A tryptophan sits beside a proline on a helix of the bacterial ribonuclease P protein component, at a site that also takes in neighbouring strands and several arginines and lysines.

The target sequence is: MKTLILPKTLLLVKPWQYKKVYDQGKRVRGHNFTLIYLPNSTAGNKLGISIHGVRQAVCRNRIKRIIREFFRQHRDFIEPFSDVVVAVRPGFVPNSPQEVEAAVSALLARRKWAGKETDSGAVAMKVS

The starting design, a helical minibinder of 64 residues, is: QSIFDFIFELLDEDGGDPEAMELLYYILKALEEEIESEEGELSENEIFYFFFLWDYYDDYVDEQ

Backbone model:
Amino acid sequence: MKTLILPKTLLLVKPWQYKKVYDQGKRVRGHNFTLIYLPNSTAGNKLGISIHGVRQAVCRNRIKRIIREFFRQHRDFIEPFSDVVVAVRPGFVPNSPQEVEAAVSALLARRKWAGKETDSGAVAMKVS
Amino acid sequence: QSIFDFIFELLDEDGGDPEAMELLYYILKALEEEIESEEGELSENEIFYFFFLWDYYDDYVDEQ
Repeated sequence: MKTLILPKTLLLVKPWQYKKVYDQGKRVRGHNFTLIYLPNSTAGNKLGISIHGVRQAVCRNRIKRIIREFFRQHRDFIEPFSDVVVAVRPGFVPNSPQEVEAAVSALLARRKWAGKETDSGAVAMKVS
Repeated sequence: QSIFDFIFELLDEDGGDPEAMELLYYILKALEEEIESEEGELSENEIFYFFFLWDYYDDYVDEQ
């Protein structure tokens, strides 16, 4: 059985890493969370998490664990590879990595549409 | 020069140091009071800094 290991090198842990993403990154705003991402020149995405307005540490840590598990399962969720901060606001309370995956996928789909609305080179989207 | 530039430089050099983390706590509490008094408004970037710094502090406390 294959073990999913999330090396610490795939996490943003230093304050300067977060600040760089906030200062230079692009934002994709959802209802209760924002993705801030800055393309990197590395072999993969890196994840940072920031929680706003959730007073109880147990609740914040639970949300962080679920988001990290999403990233463990979906390491290539954004292209080009980027340093990504998931900034969570009150009301984004996922109960599973699959809920995070669904929310992130929906947000990134809107990014592709917004980025391609002014150009005829838009990627065809499947309508089911 | 913002207070946040000072804080991030402090943590780059002394992150995890008990004295630096105590200073961080008091600065964060002072910022909360300014925001609550409506005399201080944070820019979007500063709101993200503020969230991160509280999470950073909380992680430090949880690991002590």

All structures and outcomes here are computed, not measured. Each mutant is made from the best design so far, called the reference, and compared with it. Substitutions are always in the binder.

## Mutant 1

Is F8A with D58L predicted to be affinity-enhancing, affinity-reducing or affinity-neutral?

Affinity-reducing. Phe8, on the binder's first helix, rests against target Pro15 and Lys19, whereas alanine only grazes the lysine. On the third helix, Leu58 still contacts target Arg60 but cannot keep aspartate's salt bridge. Either loss could contribute.

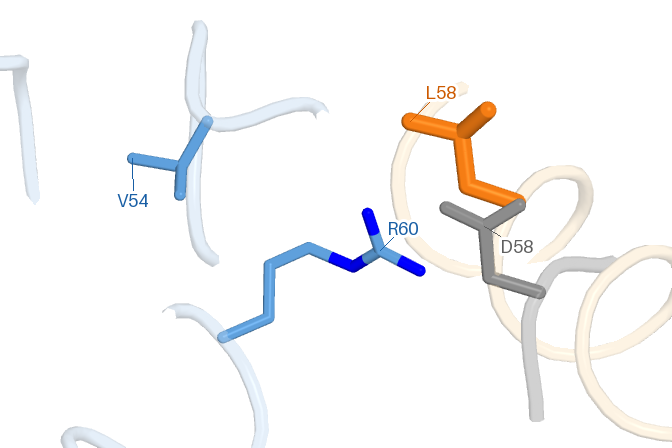
D58L is shown near target Val54 and Arg60, with the old side chain gray, the new one orange and target residues blue. These views use one predicted model apiece and draw its polar contacts as dashes; some don't hold up in repeat predictions, and the text doesn't count them.

## Mutant 2

Is the design predicted to bind worse than the reference after F8W and D55I?

Yes, far worse, and it cannot be placed reliably on the target. Binder Asp55 normally hydrogen-bonds to the backbone of target Ile51 and pairs with Arg60 and Lys64. An isoleucine side chain can do neither, though the bulkier Trp8 may share the blame.

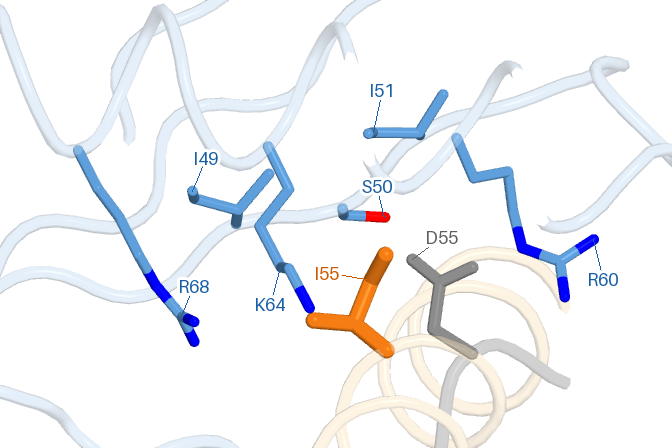
D55I is shown with target Ile51, Arg60, Lys64 and their neighbours.

## Mutant 3

Do E44W and D59F make the modelled binder stick better?

No, predicted binding is much worse, with no trustworthy arrangement of the complex. In the reference, binder Glu44 forms salt bridges with target Arg27 and Arg29, and binder Asp59 with target Lys64. Aromatic replacements probably spoil the charge match at both ends of the third helix.

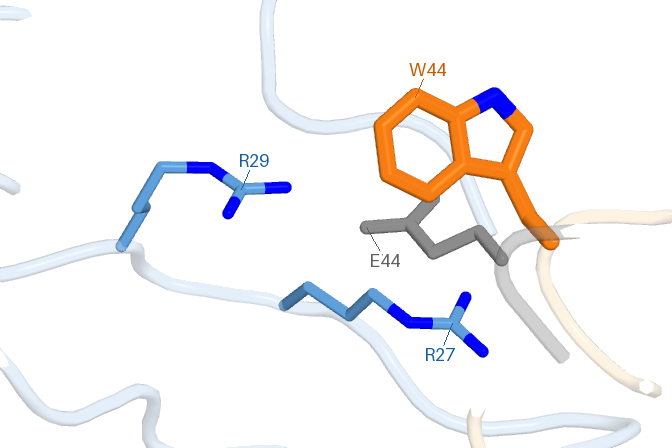
E44W is shown beside target Arg27 and Arg29.

## Mutant 4

Is predicted binding worse or better with L11K and D12W?

Far worse. On the first helix, Lys11 gives up leucine's contact with target Pro15, and Trp12 meets that proline where aspartate met target Trp16. Binder Glu44 also loses target Arg27. Lysine may be unwelcome beside a nonpolar ring on a basic target, but its effect is not isolated.

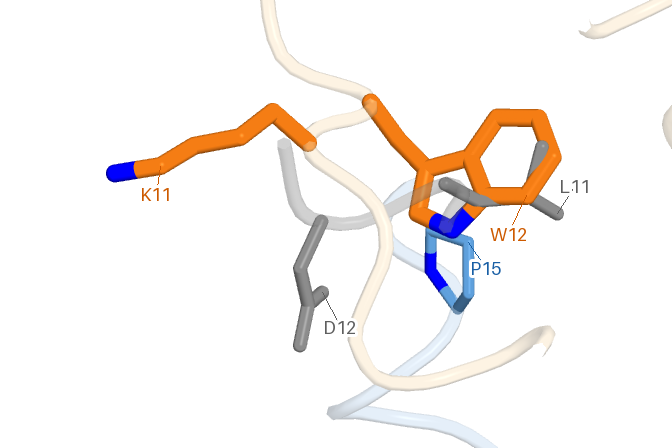
L11K and D12W are shown near target Pro15, with the old binder laid onto the new pose.

## Mutant 5

Should I expect L11M and D59Y to boost binding?

No, expect a steep decline. Met11 preserves the contact with target Pro15, but Tyr59 finds no lasting partner to replace target Lys64. Binder Asp55 also loses its hydrogen bond to target Ile51. These polar losses are the likelier explanation.

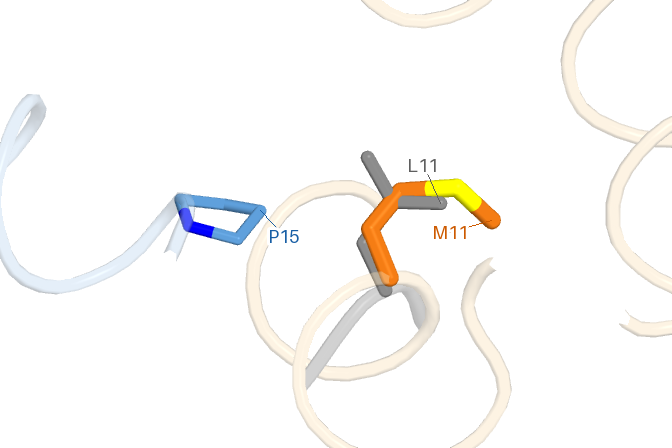
L11M is shown beside target Pro15.

## Mutant 6

Is F8I with D59I a gain, a loss or neutral for predicted binding?

A large loss, leaving the binder's placement uncertain. The pair removes both the ring lying against target Pro15 and Lys19 and the charge facing target Lys64. Their separate costs are unknown.

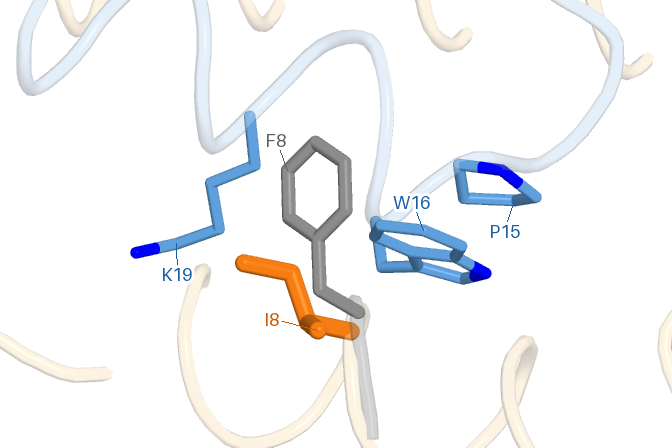
F8I is shown near target Pro15, Trp16 and Lys19, with the mutant laid onto the reference pose.

## Mutant 7

Are Y49H and D62Y together expected to enhance affinity, reduce it or leave it alone?

They reduce predicted affinity. Binder His49 keeps tyrosine's contacts with target Lys19 and Tyr22 and its hydrogen bond to Asp23, but no longer nestles against that aspartate. Binder Tyr62 sits closer to target Ala57 than Asp62 does. These modest changes do not clearly explain the decline.

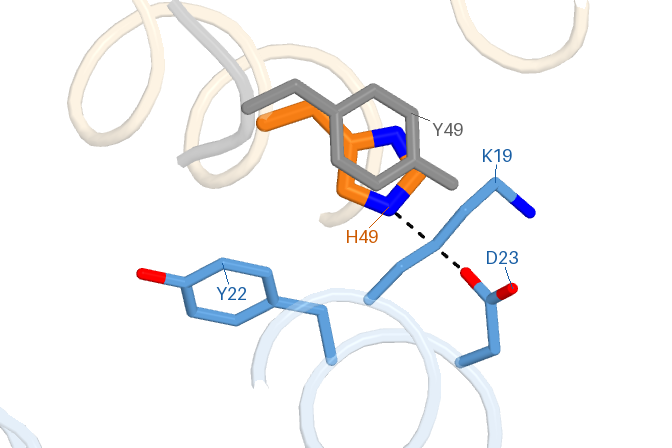
Y49H is shown with target Lys19, Tyr22 and Asp23.

## Mutant 8

Do F8S and N45M give a worse predicted binder than the reference?

Yes, a far worse one, with no dependable model of the complex. Ser8 lacks the ring that covers target Pro15, and Met45 lacks the amide that hydrogen-bonds to target Arg27. Both may matter.

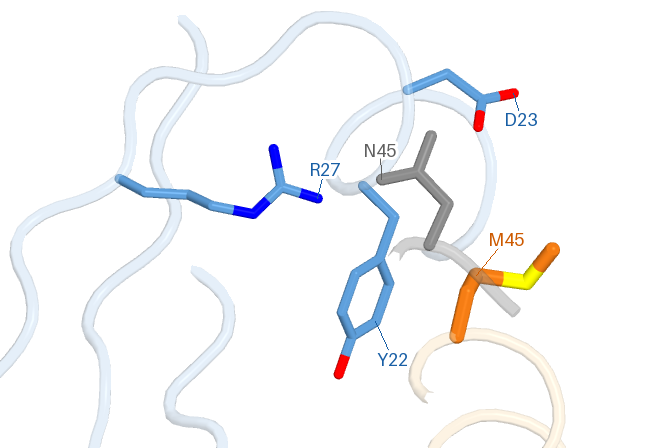
N45M is shown near target Tyr22, Asp23 and Arg27.

## Mutant 9

Would you expect L11M and N45Y to make the binder stick better?

No, they make predicted binding worse. Met11 still touches target Pro15, while Tyr45 trades the hydrogen bond to target Arg27 for contact with Tyr22, Asp23 and Arg27 itself. The added surface may not repay the lost bond, although methionine could also carry a cost.

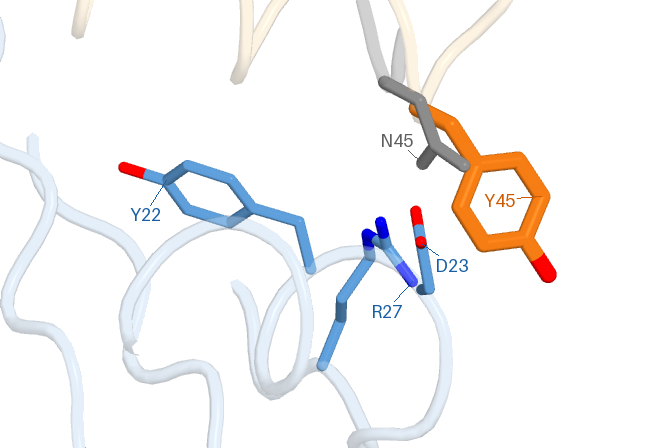
N45Y is shown with target Tyr22, Asp23 and Arg27.

## Mutant 10

Is modelled binding worse or better with D55V and D62M?

Much worse. Val55 lies against target Ser50 and Ile51 but forfeits aspartate's hydrogen bond and salt bridges, and Met62 merely brushes target Asn61. Binder Asp5 and Asp12 also lose target Lys19 and Trp16, respectively. Nonpolar contact seems a poor replacement for the Asp55 network.

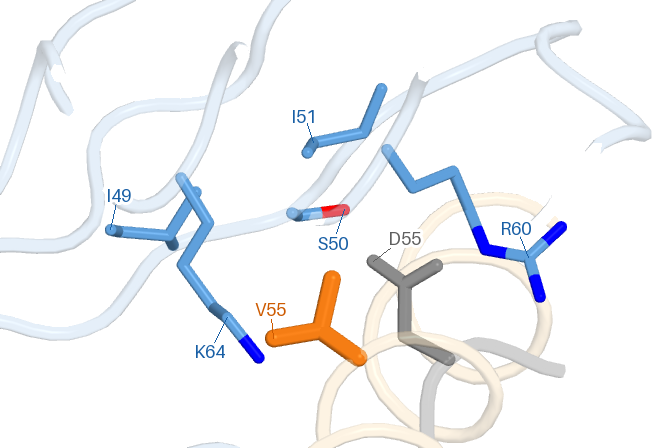
D55V is shown with target Ser50, Ile51, Arg60 and Lys64.

## Mutant 11

Should I expect a boost in binding from F48S and F52Y?

Yes, a boost is predicted, and this mutant becomes the reference. On the third helix, Phe48 spreads over target Tyr22, Arg27, Thr34, Ile36 and Ala87. Serine keeps the Tyr22 contact and hydrogen-bonds to Arg27, which may prefer a small polar neighbour.

Binder Tyr52 stays against target Pro15, Tyr18 and Tyr22, though the backbone hydrogen bond to target Ser50 disappears. Binder Asp55 also loses its bridge to target Arg60, so a design can improve while shedding contacts. This comparison alone credits neither substitution separately.

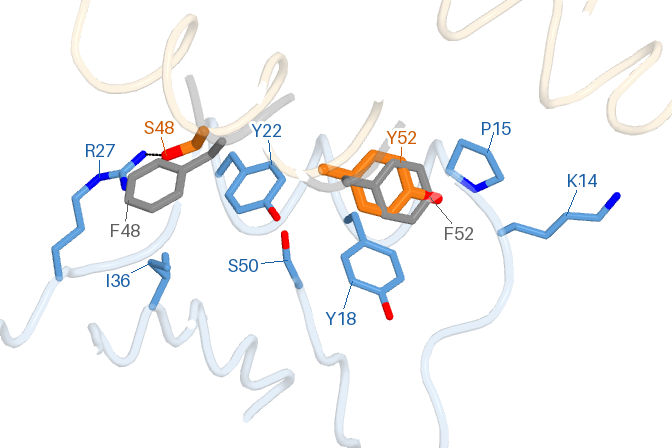
F48S and F52Y are shown among target residues including Pro15, Tyr18, Tyr22 and Arg27.

## Mutant 12

For computed binding, does N45S with D58L count as gain, loss or neutral?

A large loss. Ser45 hydrogen-bonds to target Tyr22 and Asp23 instead of Arg27, and Leu58 gives up the salt bridge to target Arg60. Binder Asp5 and Phe8 also lose their target contacts, suggesting that the first helix loosens.

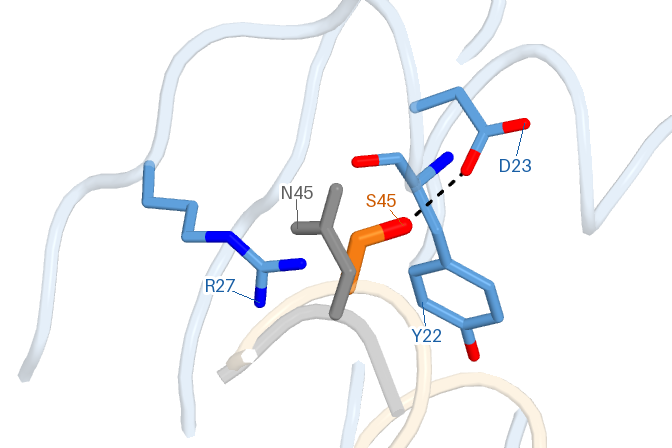
N45S is shown near target Tyr22, Asp23 and Arg27.

## Mutant 13

Is D58A with D62G computed to be affinity-enhancing, affinity-reducing or affinity-neutral?

About neutral, so the reference stays. Both replaced aspartates form salt bridges with target Arg60 in the reference. Ala58 offers it only a backbone hydrogen bond, and Gly62 makes no lasting contact. Binder Asp55 regains its bridge to that arginine, which may compensate.

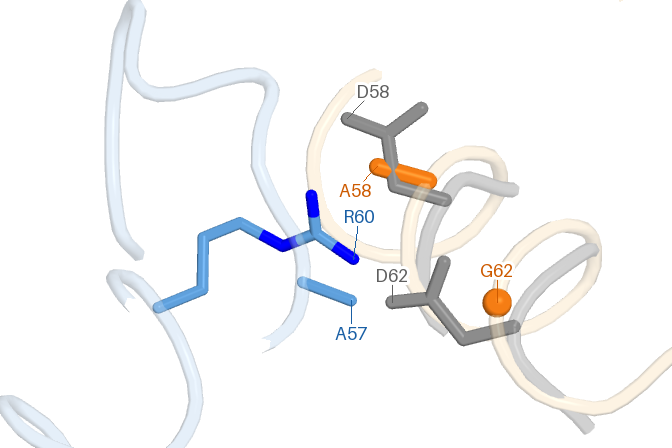
D58A and D62G are shown with target Ala57 and Arg60.

## Mutant 14

Is the binder expected to be worse than the reference after Y49F and F51W?

Yes, far worse. Phe49 lacks the hydroxyl that bonds to target Asp23. Trp51 reaches beyond phenylalanine's partner, target His52, to Ile51, Gly53, Val54 and Arg60. The binder shifts, and its Asp12 leaves target Pro15 and Trp16. Either the extra bulk or the missing bond could drive that movement.

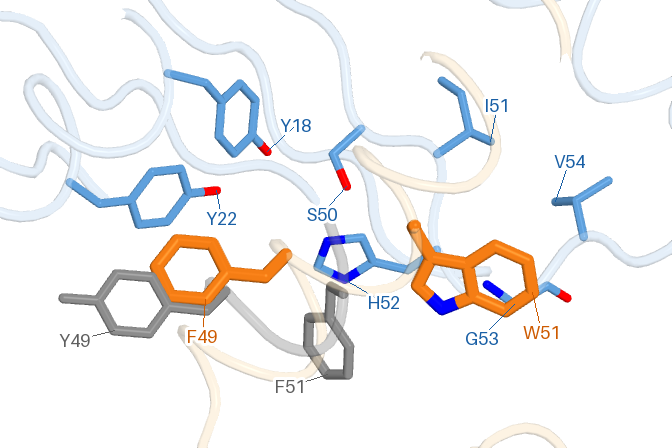
Y49F and F51W are shown with target Tyr18, Tyr22 and Ser50 through Val54.

## Mutant 15

In your view, would D55P and D62Y help the binder stick?

No, predicted binding is much worse. Pro55 touches target Arg60 but loses the hydrogen bond to Ile51 and the salt bridge to Lys64, and proline may also distort the helix. Binder Tyr62 abandons aspartate's contacts with target Ala57 and Arg60.

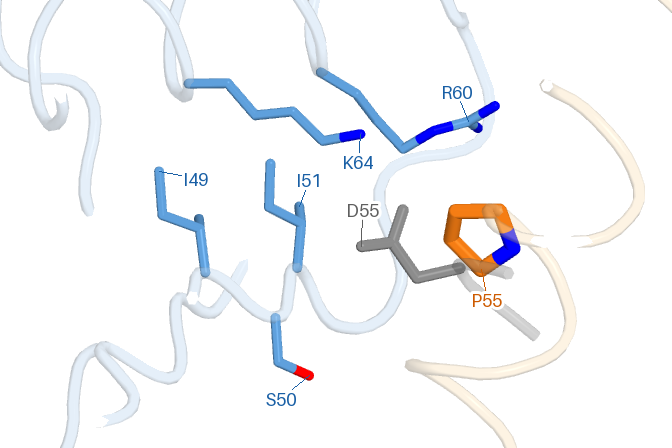
D55P is shown near target Ser50, Ile51, Arg60 and Lys64.

## Mutant 16

With F51Y and D58Y, is predicted binding worse or better?

Better, and both substitutions enter the reference. Tyr51 keeps the contact with target His52. Tyr58 trades a salt bridge for contact with target Arg55 as well as Arg60, while binder Asp55 recovers its bridge to Arg60. Aromatic rings often sit well against arginines, a plausible benefit here, although the substitutions are not tested apart.

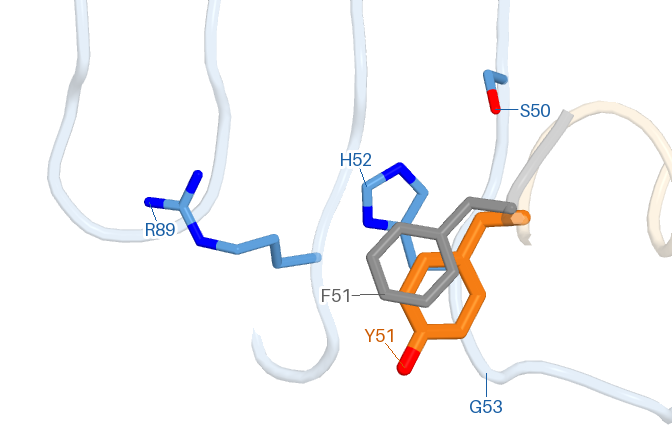
F51Y is shown with target Ser50, His52, Gly53 and Arg89.

## Mutant 17

Should I expect E44A and Y58H to strengthen binding?

No, expect a decline. His58 still lies against target Arg55 and Arg60, but Ala44 scarcely reaches target Arg27 and forms no salt bridge with it or Arg29. The lost charge is the more visible cause, though the smaller ring may contribute.

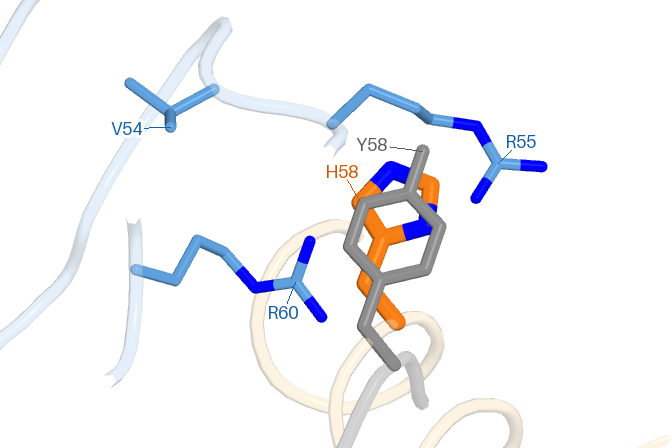
Y58H is shown near target Val54, Arg55 and Arg60.

## Mutant 18

Is G40E with Y52F a predicted gain, a loss or neutral for binding?

Neutral, and the reference stays. Binder position 40 lies in a loop and engages the target neither before nor after. Phe52 keeps tyrosine's contacts with target Pro15, Tyr18 and Tyr22. The hydroxyl therefore looks dispensable, which points indirectly to F48S as the source of the gain in mutant 11.

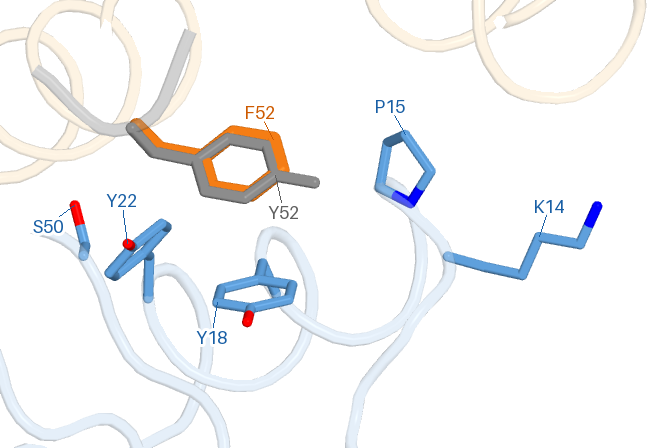
Y52F is shown among target residues including Pro15, Tyr18 and Tyr22.

## What the target favors

The best design carries F48S, F51Y, F52Y and D58Y. It has a confidently modelled interface and is predicted to bind far better than the start.

Its sequence is: QSIFDFIFELLDEDGGDPEAMELLYYILKALEEEIESEEGELSENEISYFYYLWDYYYDYVDEQ

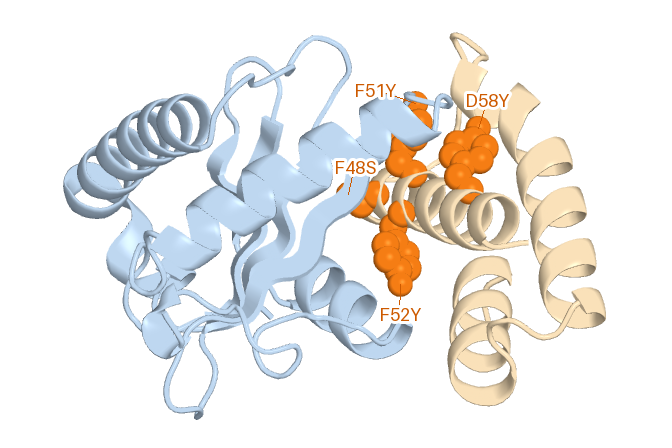
The whole final complex is shown with the target pale blue, the binder pale orange and the changed side chains as orange spheres.

The predictions favor a third helix that places acids opposite the target's basic residues: binder Glu44 facing target Arg27 and Arg29, and binder Asp55 and Asp59 facing target Arg60 and Lys64. Small polar side chains, Asn45 and Ser48, supply hydrogen bonds to target Arg27.

Aromatic rings provide much of the rest. The favored binder has Tyr49 bonding to target Asp23, Tyr51 beside target His52, tyrosine or phenylalanine at 52 over target Pro15, Tyr18 and Tyr22, and Tyr58 against target Arg55 and Arg60. From the binder's first helix, Phe8, Leu11 and Asp12 cover the patch around target Pro15.

Because the substitutions come in pairs, rules for single positions remain inferences. Within that limit, the predictions argue against replacing the binder's Phe8, Asn45 or Tyr49, or enlarging position 51 to tryptophan. They tolerate losing the acids at 58 and 62, but disfavor every mutant that removes one at 44, 55 or 59.